# Shaping a nanobody interface against a Staphylococcus aureus pathogenicity island protein

The starting design was a nanobody that gripped its target, a Staphylococcus aureus pathogenicity island protein, mainly through CDR2 and CDR3. All structures and outcomes described here were predicted by computation, and none was measured experimentally.

Target sequence: MRKQVIITKTVVGWYNIKDTQHNLMLNIPPKVFEHYFPDVSKDVQVACLEMDLSKITEIKIRKR

Starting nanobody sequence: QVQLVESGGGSVQAGGSLRLSCAASGYIDGNSIFAWFRQAPGKGDERVAVILRAFGATNYADSVKGRFTISQDNAKNTVYLQMNSLKPEDTALYYCASARISDGEVEVENWGQGTQVTVSS

Backbone model:
Amino acid sequence: MRKQVIITKTVVGWYNIKDTQHNLMLNIPPKVFEHYFPDVSKDVQVACLEMDLSKITEIKIRKR
Amino acid sequence: QVQLVESGGGSVQAGGSLRLSCAASGYIDGNSIFAWFRQAPGKGDERVAVILRAFGATNYADSVKGRFTISQDNAKNTVYLQMNSLKPEDTALYYCASARISDGEVEVENWGQGTQVTVSS
Repeated sequence: MRKQVIITKTVVGWYNIKDTQHNLMLNIPPKVFEHYFPDVSKDVQVACLEMDLSKITEIKIRKR
Repeated sequence: QVQLVESGGGSVQAGGSLRLSCAASGYIDGNSIFAWFRQAPGKGDERVAVILRAFGATNYADSVKGRFTISQDNAKNTVYLQMNSLKPEDTALYYCASARISDGEVEVENWGQGTQVTVSS
């Protein structure tokens, strides 16, 4: 799922990712962001770009 | 903290359809992930479908791609699994799970009790 999103990086380094319709926001730390979106520059502070959001759904969900 | 209640299971003939529901209560936000798992007798759990709350991004097991659809109704905090073209090998206990995105691999925080789906040929 490729989607236009707005990325905002906070002063503490977390990433807020929301669609252009300002629905629910995904808020993730830099380690998780850099793991799933390595092609996005680490220097980004505010950007509007296209991302493949399906990559996050590849995260392993453990039973325990 | 999140509680999950499944419904919609039952018996159908091969080729039929069922729609499962998972009603969620408690704290749910954009970092929430919902998944459907199934367990057939004598087999381990299979992750069938995943949906990310924030964007509705989805992923499916290869065994169900093109036949099953996960969806959500954010106003009702309910996740659905539409199961079409059912096969006898789809017979299993289906249960939903919730988790949250964090600093790595994600463990299920909450499980539903499950709903049985039986597909006869």

Numbering is sequential along each chain and follows no antibody scheme. In CDR2, F55 lay against target I17, K18, D19, L26 and L53. In CDR3, V106 and V108 paired with the target's backbone at K60 and R62, while E105 formed a salt bridge with R62. Framework residues D45 and W111 met target K63.

Each design was made from the best design so far and compared with it. All substitutions were in the nanobody.

## The two sides of the binding surface

The first design combined V50H/S102W. V50 had rested against target I61, and S102 had only grazed target P29 and V32. The pair was predicted to improve binding and was carried forward. H50 kept the I61 contact and hydrogen-bonded to the backbone of target T57, as did nanobody N59, while W102 reached target W14. Either the polar anchoring or the aromatic contact could have been responsible.

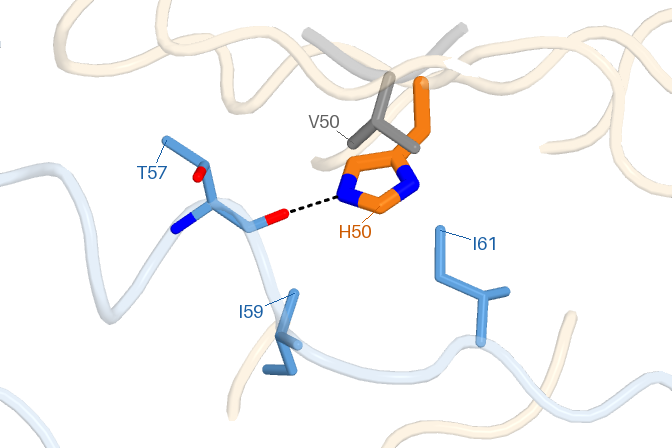
V50H beside target T57, I59 and I61, with the old side chain gray, the new one orange and target residues blue. Throughout, dashed lines are the polar contacts of just the one model drawn; the text goes by what most predictions agree on, which may be fewer bonds.

V106I enlarged a residue that touched target I61 and paired with the backbone of K60 and R62. It underperformed in silico and was dropped. I106 contacted target I59, but the backbone bonds and the salt bridge from nanobody E105 disappeared. The extra methyl group probably pushed the paired strands out of alignment.

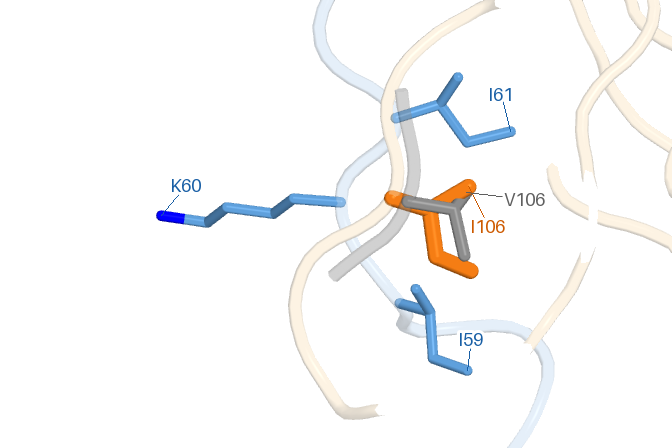
V106I with target I59, K60 and I61.

Next came N31R/H50F/I101T. N31 had touched target L26 and bonded to the N27 backbone, H50 had engaged target T57 and I61, and I101 had lain against target I56 and I59. The calculation strongly disfavored the combination and could not place it reliably. Phenylalanine cannot make histidine's side-chain hydrogen bond, but no single substitution could be blamed.

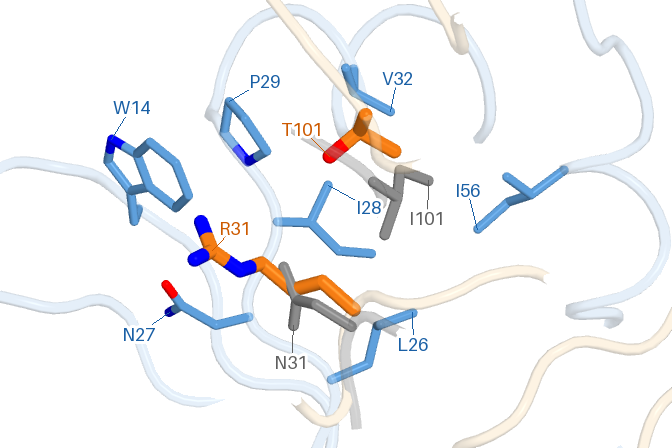
I101T and N31R near target L26, N27, I28, V32 and I56.

G30V/V108Y altered a glycine at the fringe of target L24, M25 and L26 and a valine bonded to the backbone of target R62. The design was predicted to bind much more weakly, and its position on the target was uncertain. Lost loop flexibility or crowding of the strand pair was possible, though no contacts were available to settle it.

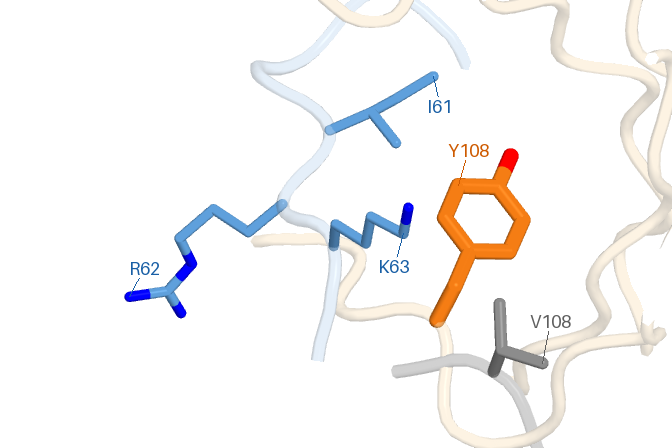
V108Y alongside target I61, R62 and K63.

I33Y/A54F introduced rings where I33 had touched target I59 and A54 had touched target L26. This was expected to reduce affinity sharply. No dependable complex emerged, perhaps because one or both sites lacked room.

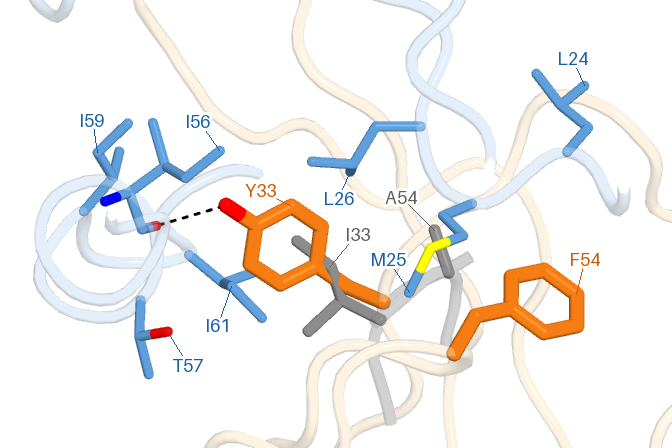
A54F and I33Y among target L24, M25, L26, I59 and I61.

F55P/I101G replaced two hydrophobic residues, F55 against target I17, L26 and L53, and I101 against target I56 and I59. The design underperformed badly in silico, with no trustworthy binding geometry. Removing so much nonpolar surface, while changing the backbone preferences of both loops, plausibly undermined the fit.

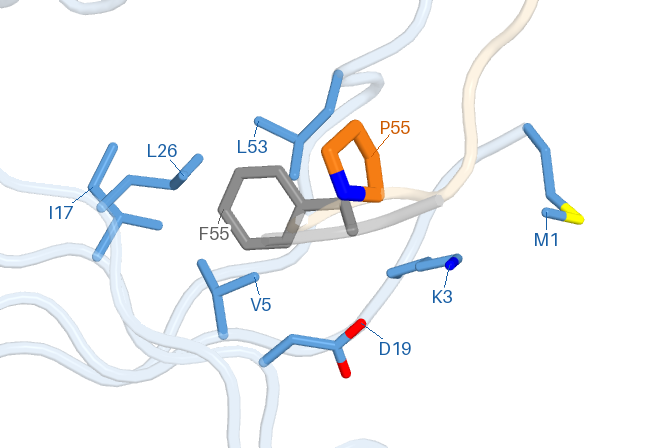
F55P facing target I17, D19, L26 and L53.

In G30T/R53Q, the replaced glycine had skirted target L24 to L26, and the arginine had leaned on target L24. The pair was predicted to impair binding and was set aside. T30 touched target M25 and bonded to its backbone, but Q53 found no lasting partner and nanobody I101 left target I56. The new hydrogen bond apparently did not offset the losses.

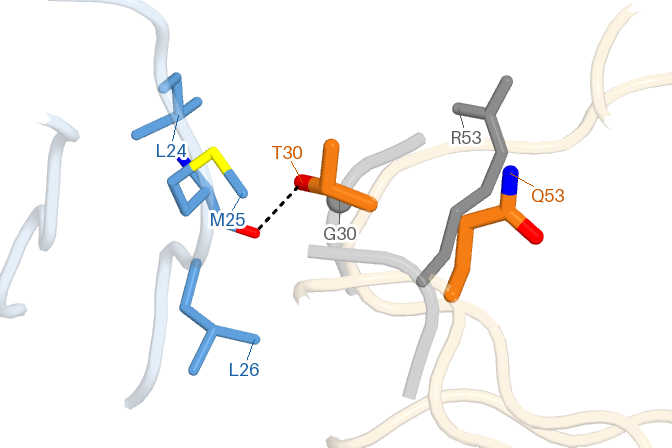
G30T and R53Q beside target L24, M25 and L26.

## CDR3 at the target helix and CDR2 at the hydrophobic patch

G104E added a side chain to a residue whose backbone bonded to target Y36. It was favored by the calculation and became part of the best design so far. E104 kept that bond and lay against target H35, while nanobody I101 gained target L26 and V106 gained target I59. Added contact with the helix, or a less flexible loop, may have helped.

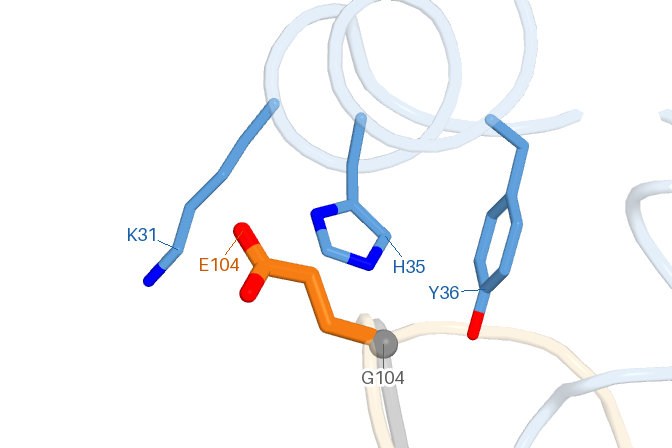
G104E next to target K31, H35 and Y36.

A57Q/D103W/E105Q followed. A57 had touched target M1, D103 had brushed target K31, V32 and I59, and E105 had met target K60 and formed a salt bridge with R62. The design was predicted to bind more weakly. Q57 reached target L53 and T57, but W103 made little contact and Q105 offered R62 only a hydrogen bond. Nanobody V106 also lost its backbone bond to target K60, suggesting a loosened strand pair.

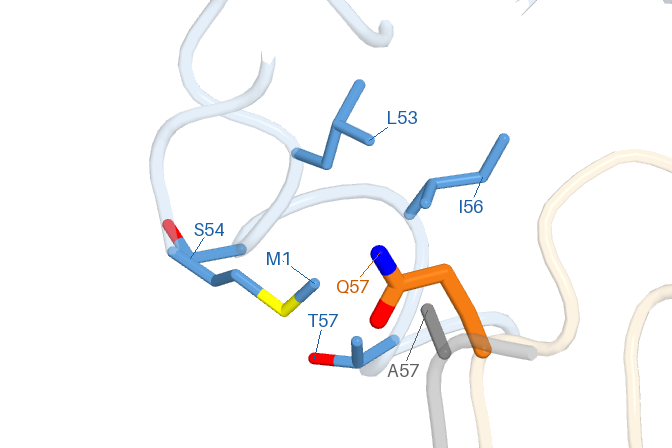
A57Q near target M1, L53 and T57.

F55Y added a hydroxyl to the ring seated against target I17, D19, L26 and L53. This small change was expected to reduce affinity greatly. Y55 kept L53 but exchanged its other partners for target K3 and M25. The patch seemingly could not accommodate a longer ring with a polar tip, which would be costly to bury.

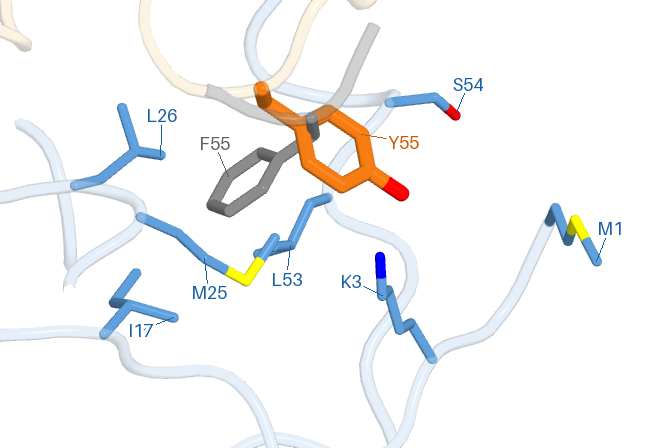
F55Y with target K3, I17, M25, L26 and L53.

F55V/I101M changed the same phenylalanine together with the isoleucine touching target L26, I56 and I59. The calculation disfavored it heavily and left its placement unresolved. Valine may have been too short for the patch, or methionine a poor match for its site.

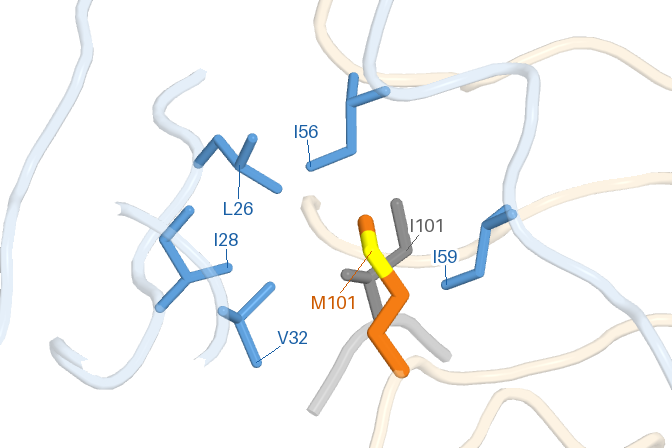
I101M, laid onto the earlier design's pose, with target L26, I28, V32, I56 and I59.

G30F/N31R/T58R added bulk at three positions. G30 and T58 had been marginal contacts, near target L24 to L26 and T57 respectively, whereas N31 had engaged target L26 and N27. Binding was predicted to be severely impaired, and no convincing complex formed. N31R had now appeared in two such designs, but never alone, so its role remained unclear.

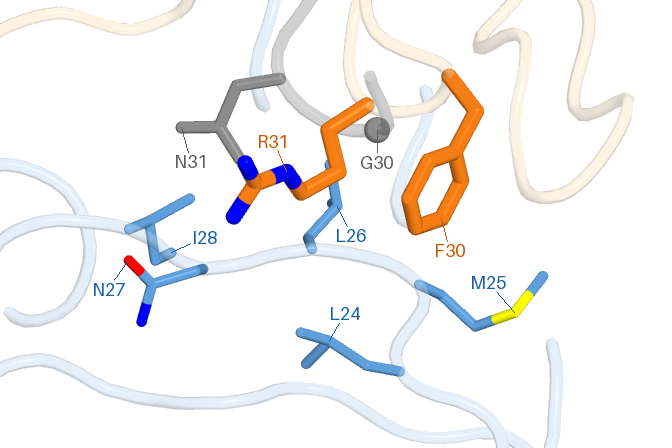
N31R and G30F along target L24 to I28.

I101V shortened the side chain lying against target L26, I56 and I59. Predicted binding was essentially unchanged, and isoleucine was retained. V101 kept L26 and I59 and traded I56 for target I28, suggesting that either compact, branched residue could serve.

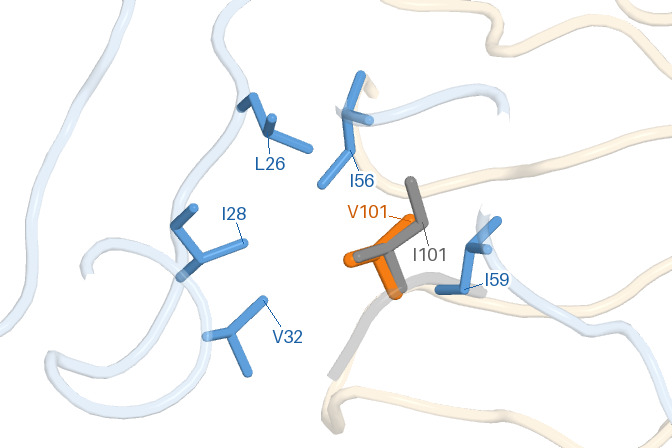
I101V surrounded by target L26, I28, V32, I56 and I59.

E104P replaced the glutamate that touched target H35 and bonded through its backbone to Y36. It performed about equally in silico, so glutamate stayed. P104 preserved both interactions and added target V32. The earlier gain over glycine therefore probably owed more to contact or loop shape than to charge.

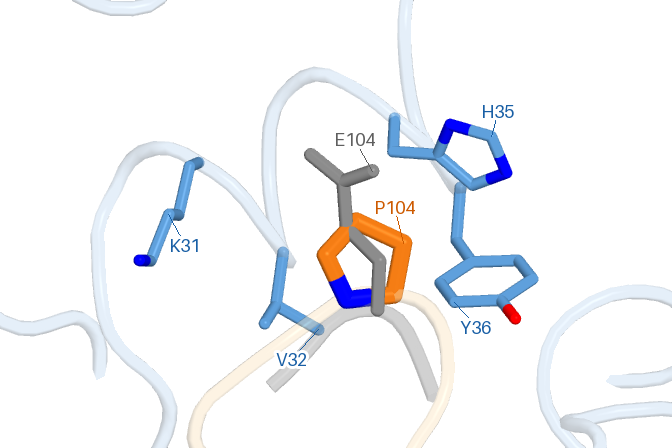
E104P against target K31, V32, H35 and Y36.

## The hydrophobic contacts and their neighbors

N31V/F55L/E107D touched all three CDRs. N31 had engaged target L26 and N27, F55 had covered target I17, D19, L26 and L53, and E107 had formed a salt bridge with target R62. The combination was expected to enhance affinity and was adopted. V31 made no persistent contact, L55 kept the ring's partners and added target K18, and D107 paired with target R64 instead. Leucine may have fitted the patch well, and E105 and D107 now had an arginine each, but the contributions could not be separated.

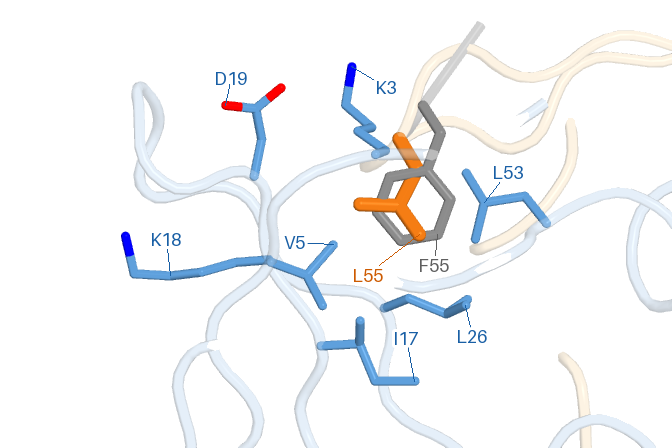
F55L with target I17, K18, D19, L26 and L53.

A57P replaced an alanine resting on target L53. It was predicted to bind far more weakly. P57 moved to target S54 and T57, while nanobody R53 and A54 lost target L24 and L26, respectively. Proline's constrained backbone probably reshaped CDR2.

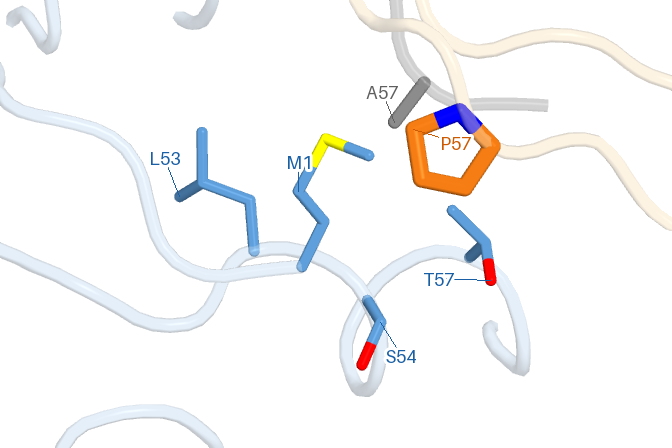
A57P beside target L53, S54 and T57.

L55N/N59G/I101F changed the leucine on the target's I17, L26 and L53 patch, the asparagine bonded to target T57, and the isoleucine against target I28, V32 and I59. It underperformed by a wide margin in silico and could not be positioned with confidence. A polar residue on the patch, a missing hydrogen bond and added bulk were all plausible causes.

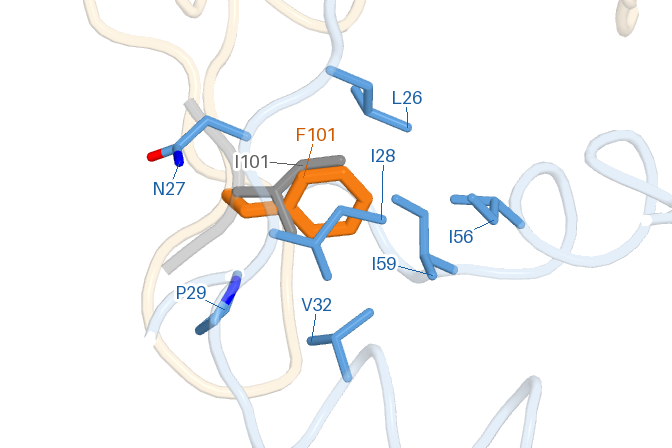
I101F near target L26, I28, V32 and I59.

I101F was then made alone, again replacing the isoleucine against target I28, V32 and I59. It too was strongly disfavored by the calculation. F101 added target L26 and P29, but nanobody W102 lost target W14, F37 lost target I61 and L55 lost target D19. The ring likely gained its own contacts by displacing other parts of the interface.

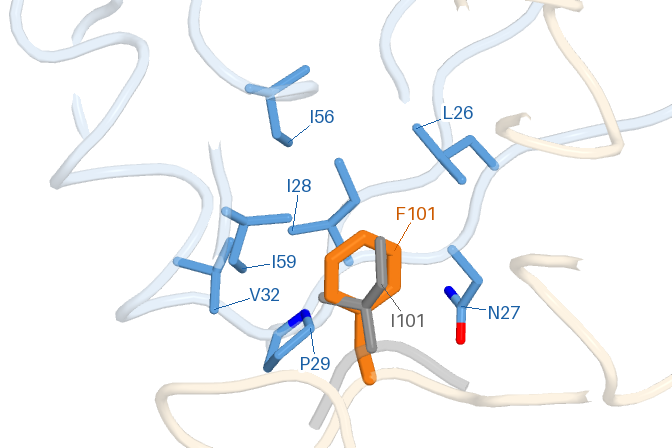
I101F among target L26, I28, P29, V32 and I59.

L55F/A57P restored phenylalanine on the target's I17, L26 and L53 patch and replaced the alanine touching target L53. It was predicted to impair binding, though less than A57P alone, and was not kept. F55 spread to target K3 and M25, and P57 touched target L53 and S54, but nanobody E104 lost its bond to target Y36. The larger ring may have partly compensated for an altered loop.

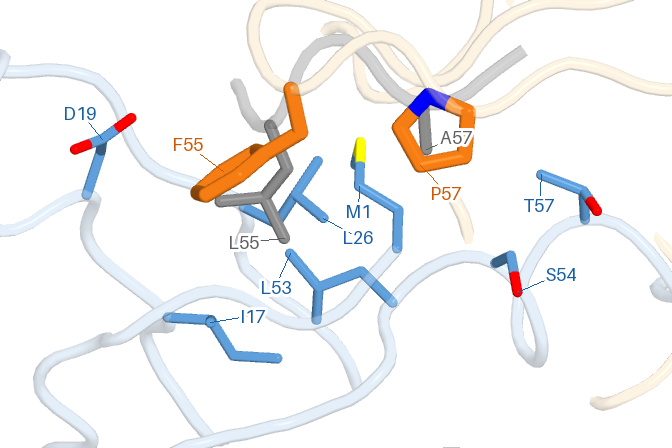
L55F and A57P with target I17, D19, L26, L53 and S54.

## The assembled interface

The best design overall carried N31V/V50H/F55L/S102W/G104E/E107D. It far outperformed the starting design in silico, and its interface was predicted with confidence.

Final nanobody sequence: QVQLVESGGGSVQAGGSLRLSCAASGYIDGVSIFAWFRQAPGKGDERVAHILRALGATNYADSVKGRFTISQDNAKNTVYLQMNSLKPEDTALYYCASARIWDEEVDVENWGQGTQVTVSS

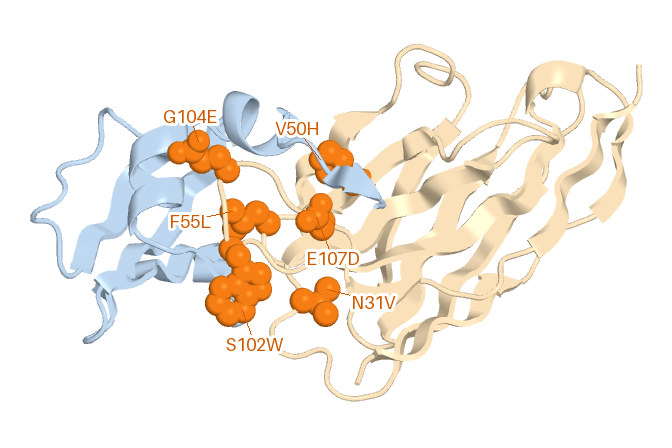
The whole final complex, with the target pale blue, the nanobody pale orange and side chains that differ from the start as orange spheres.

The predictions favored two well-fitted hydrophobic contacts. Nanobody position 55 suited leucine or phenylalanine against target I17, L26 and L53, and position 101 suited isoleucine or valine near target I28 and I59. They also favored preserving the backbone pairing of nanobody V106 and V108 with target K60 and R62, flanked by acidic residues at 45, 105 and 107 facing target K63, R62 and R64.

At the target's helix, glutamate or proline at nanobody 104 supplied contact with H35 while keeping the backbone bond to Y36. Nanobody H50, bonded to target T57, and W102, against target W14, were favored together, although neither was introduced alone.

The clearest substitutions to avoid, according to the calculations, were tyrosine at 55, proline at 57, phenylalanine at 101 and isoleucine at 106. Designs adding large side chains at several positions around CDR1 and CDR2 also fared poorly. Extra bulk appeared useful only where it left the hydrophobic contacts and the strand pair undisturbed.